Side-chain changes in a minibinder for primosomal replication protein N

The target was primosomal replication protein N from a Gammaproteobacteria bacterium.

Target sequence: MVVNPGNGGQPDNQLVLTGQLLKSAEVRTTPAGIPIARFVIAHQSRRSEAGQVRDVECRMSVVASGQALSAAVRQQPPGTWLKVTGFLSRAGYRAPDLRVALHALKIETVEIPVE

Starting binder sequence: GDIDDLSPEELRRLRRRFRRNLRRLIRDYKDFPEWLKRKLKNSDKMIDKLFDKLLKKYGKKFVEDFLEVVDEGNEYGVDQELKEYFAIMEKVLQ

Modelled complex:
Amino acid sequence: MVVNPGNGGQPDNQLVLTGQLLKSAEVRTTPAGIPIARFVIAHQSRRSEAGQVRDVECRMSVVASGQALSAAVRQQPPGTWLKVTGFLSRAGYRAPDLRVALHALKIETVEIPVE
Amino acid sequence: GDIDDLSPEELRRLRRRFRRNLRRLIRDYKDFPEWLKRKLKNSDKMIDKLFDKLLKKYGKKFVEDFLEVVDEGNEYGVDQELKEYFAIMEKVLQ
């Protein structure tokens, strides 16, 4: 029996990640004319984990659907710092089960201080 | 015009690619519509009929774009595109 999260009962699925755009976004348009941008951001930060400070890095595939979101990234050169808010979903239907992408709901350009 | 013409060999190659990619999508895409799966009946004849209708109504580029989306099935963000393609297929098969 499947429990339907329904209207306001959706389980949490939110990720906020800031990173540098690695390459210009690839944009493809659906048959209905909806642009979909695909890109990767590279994250770097320092984190305390179990009492130890370490450098953390990862690369995250991002999907930005629709005119507003795709436009926000389309004209950005590689190296631009982007803060992406969205949710995780499994990558394509043939991807390994653990591979995910960040589906953007908001994209902001940000300034990262030197240091 | 000359940009959309297909030689007989190009047509055969595109049809074979369509069959292969559609069958792969049926096998691997868990959200493949049940109504479409039943209409195709795992039959090359029905798949070819769908191909012919799509090619005639929308042209070569449309079919190639669909096949590229299926080929990128281990990438990200293809569900939106696939849903739109399925809706179009529903209309041509009525």

The effects of all changes were inferred from modelling, so structures and outcomes alike were computed rather than measured.

The first candidate, Tyr76Phe with Gly77Pro, was predicted to be affinity-enhancing. Both positions lay in the binder's loop between helices 4 and 5. Phe76 lost the tyrosine's hydrogen bond to the backbone-facing partner Arg38 of the target, but packed against that residue, Ser61 and Val63. Pro77 kept the glycine's backbone hydrogen bond to Arg38 and added packing on the target's Val63, Ala91, Ala101 and His103. Its ring may have covered this largely nonpolar patch while stiffening the loop. The candidate became the template, the design on which further changes were made.

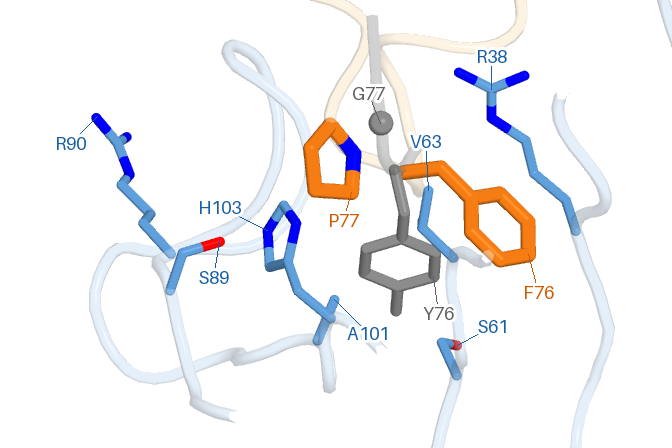
Tyr76Phe and Gly77Pro with target Arg38, Ser61, Val63 and His103; old side chains are gray, new ones orange and target residues blue. Throughout, dashed lines are the polar contacts of just the one model drawn; the text follows the consensus of the predictions, so the two can differ.

Given Gly73Ala, Glu75Gln and Glu84Arg, the next candidate was expected to fall far short of the template in binding. No reliable bound arrangement emerged, so the cause remained uncertain. In the template, Glu75 of helix 4 had formed a salt bridge with the target's Arg99, and Glu84 of helix 5 a hydrogen bond with its Thr30. Making the binder more positive may have been unfavorable against this arginine-rich surface.

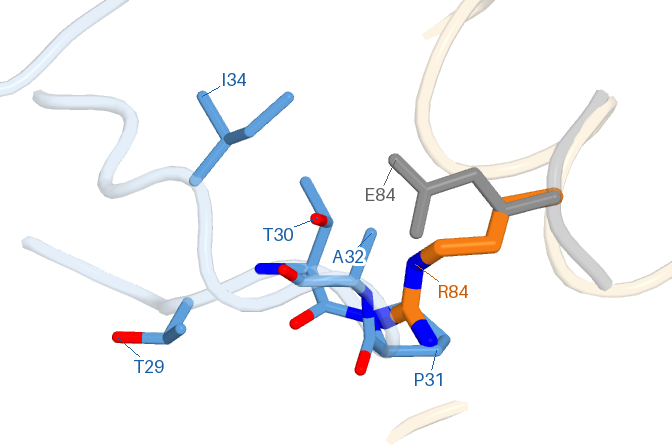
Glu84Arg, overlaid on the template's pose, with target Thr30, Pro31 and Ala32.

After Arg24Tyr, Val69Tyr and Phe76Glu, the binder was predicted to bind far more loosely. Tyr24 still lay against the target's Arg94, and Tyr69 gained packing on its Arg28. Glu76, however, only grazed the target where phenylalanine had rested on Arg38, Ser61 and Val63. Losing that aromatic surface probably outweighed the gains.

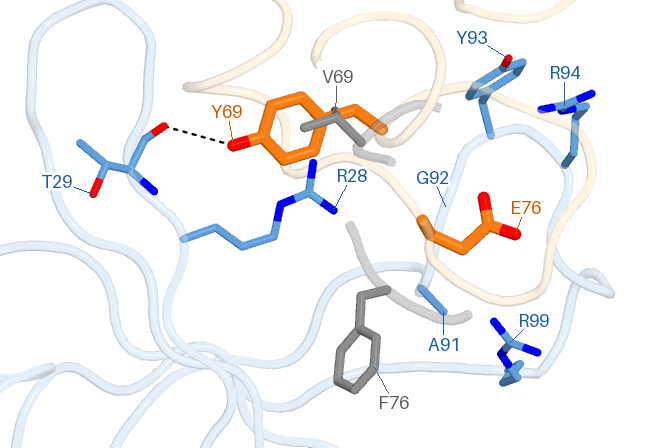
Phe76Glu and Val69Tyr with target Arg28, Thr29, Ala91 and Gly92.

The affinity of the Leu25His, Val69Glu candidate was estimated to be much lower than the template's. His25, in helix 1, added a hydrogen bond to the target's Tyr93, and Glu69 formed salt bridges with its Arg28 and Arg38, where valine had made little contact. Yet the binder shifted, and its Val70 lost a backbone hydrogen bond to Tyr93. The new pairings may have come at the expense of the overall fit.

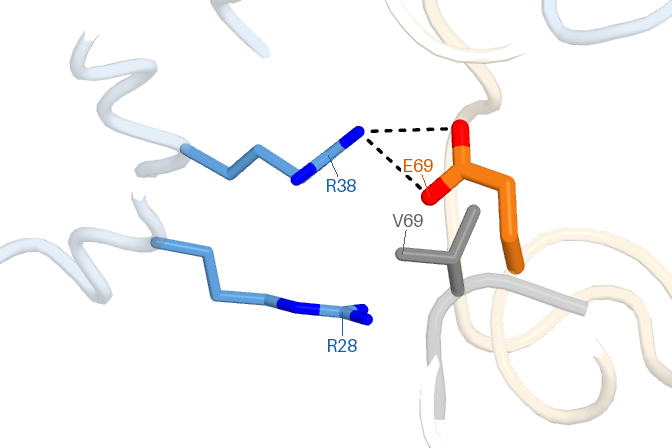
Val69Glu with target Arg28 and Arg38.

With Glu75Arg and Glu84Asp, predicted recognition of the target was poorer than in the template. Asp84 reproduced the glutamate's contacts with the target's Thr30, Pro31 and Ala32. Arg75 lost both the salt bridge to Arg99 and the backbone hydrogen bond to Gly92 of the target, making the charge reversal the likelier cause.

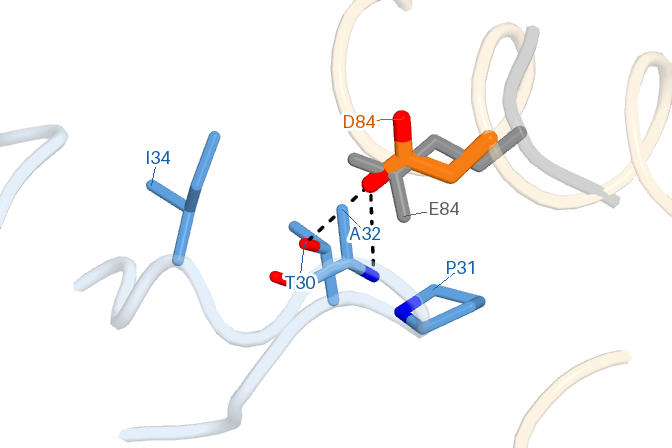
Glu84Asp with target Thr30, Pro31 and Ala32.

The combination of Leu25Phe, Val78Ile and Ile88Met was classed as affinity-lowering in the prediction. Phe25 and Met88 kept their predecessors' packing on the target's Tyr93 and Pro31, respectively. Ile78, in the binder's loop, no longer touched Tyr93 consistently as valine had, suggesting that shape around this ring mattered as well as hydrophobicity.

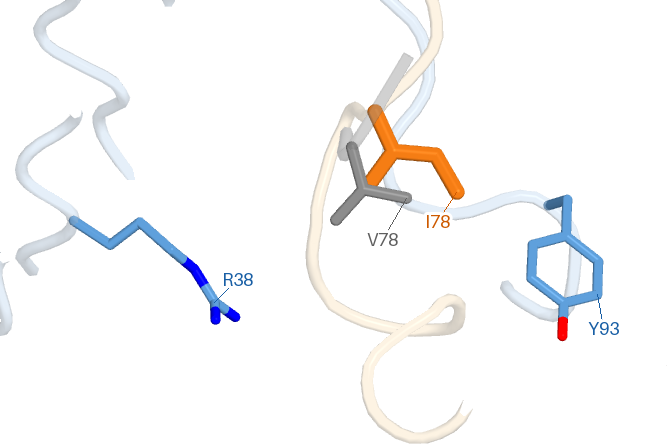
Val78Ile with target Arg38 and Tyr93.

Given Glu72Lys and Val78Gly, binding was expected to be far weaker than the template's. Lys72, in helix 4, turned a like-charge approach to the target's Glu26 into a salt bridge, but gave up the salt bridge with its Arg28 and packing on its Arg38. Gly78 had no side chain to set against the target's Tyr93. Relieving the repulsion apparently did not repay these losses.

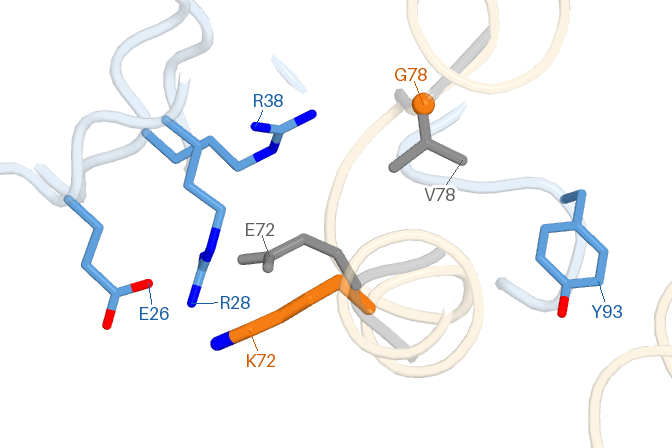
Glu72Lys and Val78Gly with target Glu26, Arg28, Arg38 and Tyr93.

After Val70Asp, Glu72Tyr, Gly73Ala and Asn74Glu, all in helix 4, the binder was predicted to bind more tightly. Asp70 hydrogen-bonded to the target's Tyr93 and added a salt bridge with its Arg94, against which Glu74 packed in place of the asparagine's hydrogen bond. Tyr72 hydrogen-bonded to the target's Glu26 and lay against Arg28 and Arg38, a neutral ring plausibly suiting these mixed charges. Ala73 kept the glycine's backbone hydrogen bonds and added packing on Tyr93. No single change could be credited, and together they formed the new template.

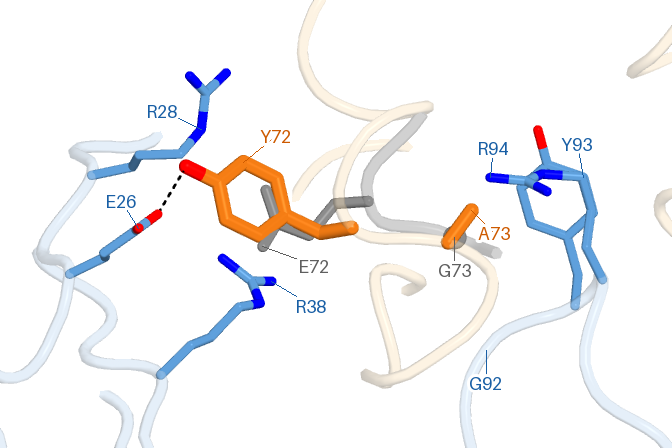
Gly73Ala and Glu72Tyr with target Glu26, Arg28, Arg38, Tyr93 and Arg94.

For Asn21Arg, Ser43Asn and Met89Phe, affinity was estimated to be close to that of the template. None of these positions made lasting contact with the target before or after, which probably explained the indifference. The template was retained.

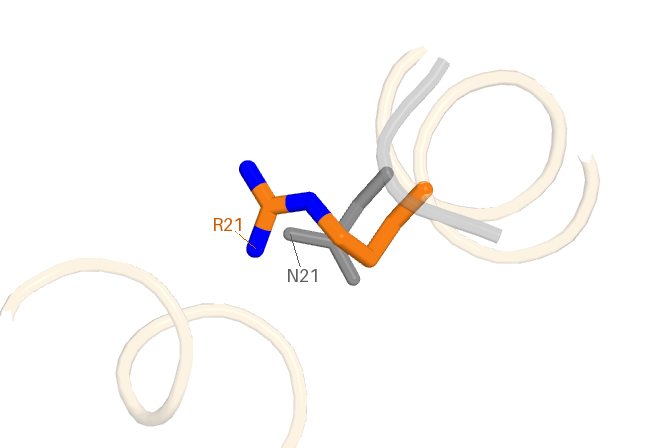
Asn21Arg, with no target residue near enough to be drawn.

With Glu75Tyr, Phe76Tyr and Glu81Tyr, modelled recognition was far poorer than in the template. Tyr75 lost the hydrogen bond to Ser61 and the salt bridge to Arg99 of the target, while Tyr81, in helix 5, lost the salt bridge to its Arg38. Tyr76 kept only Arg38, whereas phenylalanine had also reached the target's Phe39, Ser61, Val62 and Gly92. The aromatic rings seemed poor substitutes for the acids, and the added hydroxyl at 76 may have fitted badly.

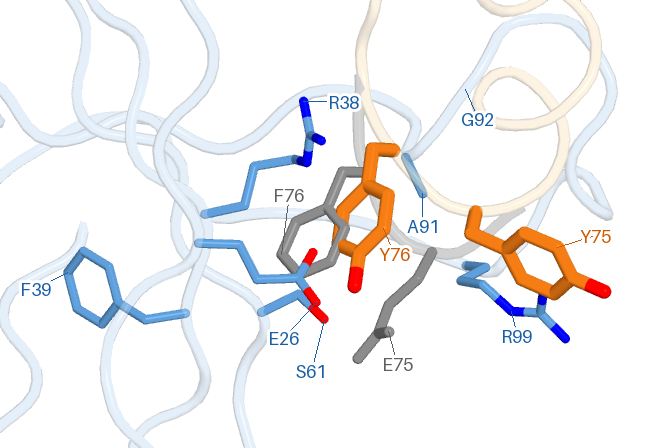
Phe76Tyr and Glu75Tyr with target Arg38, Phe39, Ser61 and Arg99.

The candidate bearing Tyr29Trp, Glu84Asp and Ile88Val was predicted to be affinity-enhancing. Trp29, just beyond helix 1, packed on the target's Tyr93 as tyrosine had, and Val88 stayed on its Pro31. Asp84 kept the hydrogen bond to the target's Thr30 but left Pro31, which the binder's Phe62 now touched. Ala73 gained a backbone hydrogen bond to the target's Gly92. The direct contacts scarcely explained the gain, which may have reflected closer seating overall. This candidate became the template.

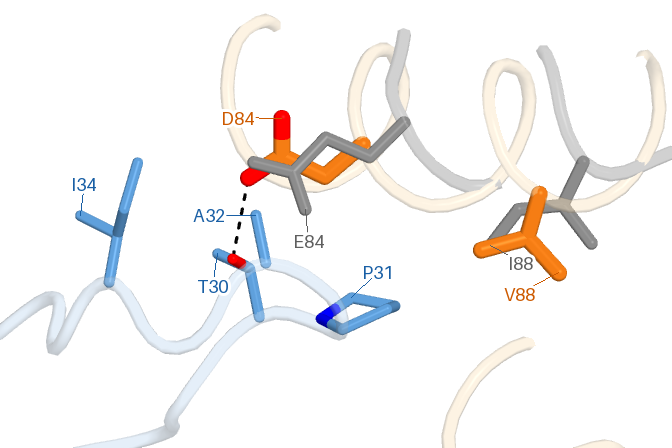
Glu84Asp and Ile88Val with target Thr30, Pro31 and Ala32.

Given Arg24Lys, Glu74Arg and Phe76Met, the candidate was expected to bind much less well than the template. Lys24 lost the arginine's packing on the target's Tyr93 and Arg94. Arg74 placed a positive charge beside Arg94, where Glu74 had by now formed a salt bridge, and flexible Met76 failed to reach the target's Phe39 and Val62. Each could have contributed.

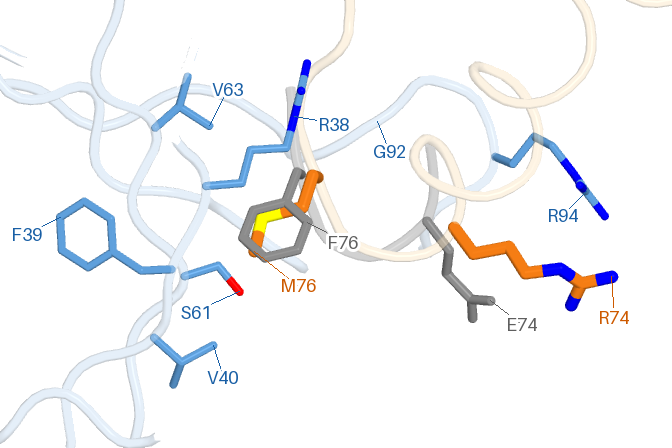
Phe76Met and Glu74Arg with target Arg38, Phe39, Ser61 and Arg94.

After Leu25Lys, Tyr72Trp and Glu74Lys, looser binding was predicted. Lys25 added a hydrogen bond to the target's Tyr93, but Trp72 lost the one to its Glu26, despite still packing there. Lys74 replaced the salt bridge to the target's Arg94 with a like-charge approach, which may also explain why neighboring Ala73 lost backbone hydrogen bonds.

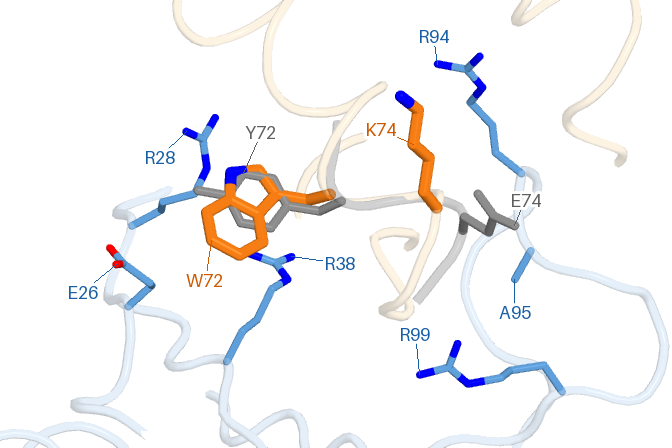
Tyr72Trp and Glu74Lys with target Glu26, Arg28, Arg38 and Arg94.

The affinity of the Ala73Val, Asp84Val candidate was estimated to lie far below the template's. Val73 still packed on the target's Tyr93 and Arg94 but lost the backbone hydrogen bond to its Gly92, and the binder's Glu74 lost its salt bridge. Val84 could not hydrogen-bond through its side chain to the target's Thr30. A branched residue may have been too bulky at 73, and a nonpolar one ill-suited to 84.

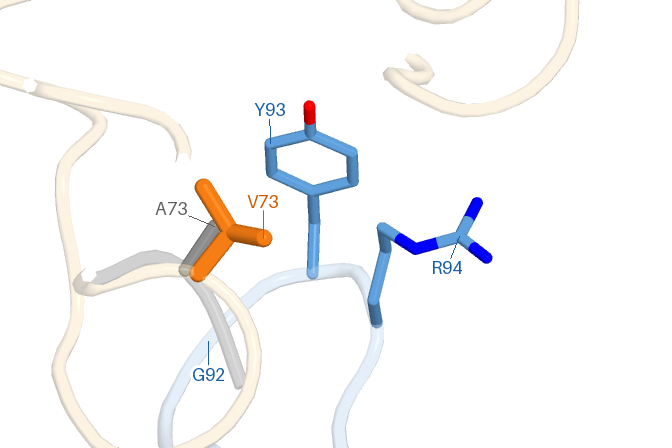
Ala73Val with target Gly92, Tyr93 and Arg94.

With Leu25Arg, Glu74Asp, Phe76Leu and Tyr85Ser, predicted recognition was much poorer than in the template. The complex could not be modelled with confidence, leaving the new contacts unknown. The replaced residues had engaged the target's Tyr93, Arg94, Arg38 and Pro31, respectively, so several supports may have weakened at once.

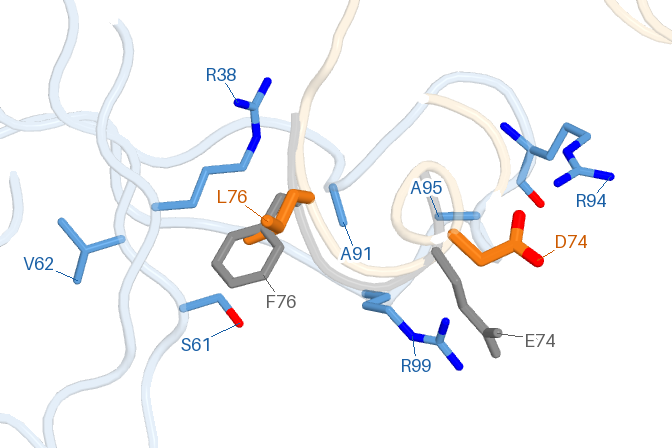
Phe76Leu and Glu74Asp with target Arg38, Ser61 and Arg94.

The set Phe62Ile, Asp65Gly, Glu74Arg and Glu75Leu, all in helix 4, was predicted to be strongly affinity-lowering. Ile62 lost contact with the target's Pro31, while Gly65 preserved a backbone hydrogen bond to its Arg28. Leu75 packed on the target's Arg99 and held Ser61 only through a backbone hydrogen bond. Arg74 again faced the target's Arg94, so repulsion was a plausible contributor.

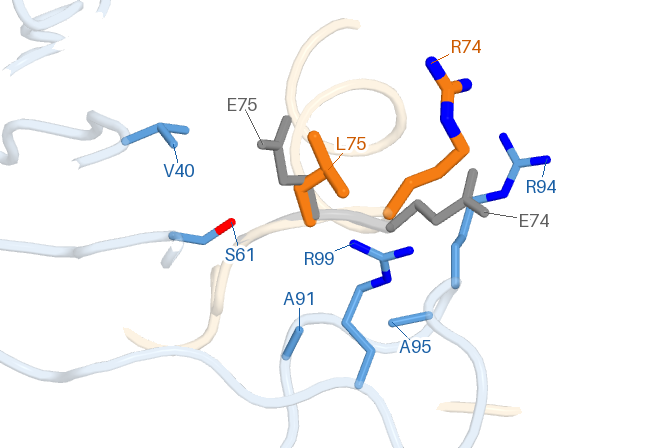
Glu75Leu and Glu74Arg with target Ser61, Arg94 and Arg99.

Given Val69Ser, Glu74Arg and Glu75Tyr, the candidate was expected to fall well behind the template in binding. Ser69 gained a hydrogen bond to the target's Arg28, but Arg74 forfeited the salt bridge to its Arg94, and Tyr75 kept just a backbone hydrogen bond to its Ser61. The binder's Arg24 and Val78 also stopped packing on the target's Tyr93. Removing both acids probably cost more than the serine supplied.

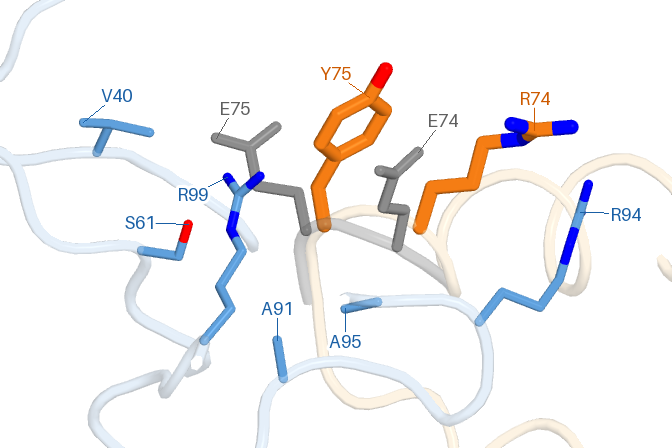
Glu74Arg and Glu75Tyr with target Ser61, Arg94 and Arg99.

The best design was therefore the template established by Tyr29Trp, Glu84Asp and Ile88Val. It also carried Tyr76Phe, Gly77Pro, Val70Asp, Glu72Tyr, Gly73Ala and Asn74Glu, and was predicted to bind far better than the starting design, with a confidently modelled interface.

Final binder sequence: GDIDDLSPEELRRLRRRFRRNLRRLIRDWKDFPEWLKRKLKNSDKMIDKLFDKLLKKYGKKFVEDFLEVDDYAEEFPVDQELKDYFAVMEKVLQ

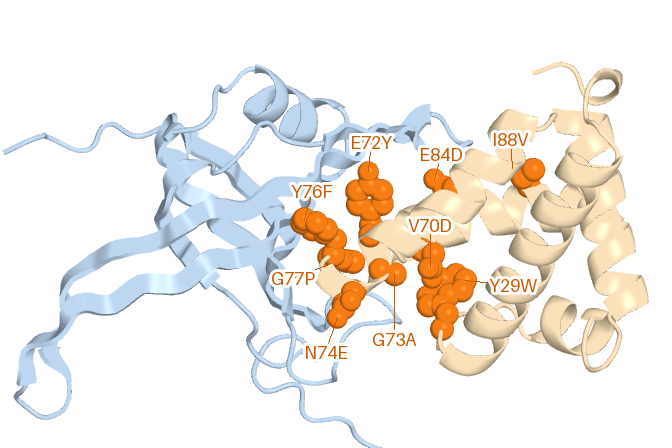
The final complex, with the target pale blue, the binder pale orange and side chains that differ from the start as orange spheres.

Because changes always came in groups, preferences at single positions remained inferences. The predictions favored Phe76 and Pro77 on the target's strands around Arg38, Ser61 and Val63, and a small residue, Ala73, for backbone pairing with its Gly92 to Arg94. They favored Leu25, Trp29, Val78 and Leu82 around the target's Tyr93, and Phe62, Tyr85 and Val88 against its Pro31. Polar needs were met by Tyr72 at the target's Glu26, Asp84 at its Thr30, and acids at 68, 70, 74, 75 and 81 on its arginine-rich face. They disfavored positive charge at 74 or 75 and bulk beyond alanine at 73, and every candidate that replaced Leu25, Val69, Glu75, Phe76 or Val78 fared worse, even when it gained a hydrogen bond or salt bridge.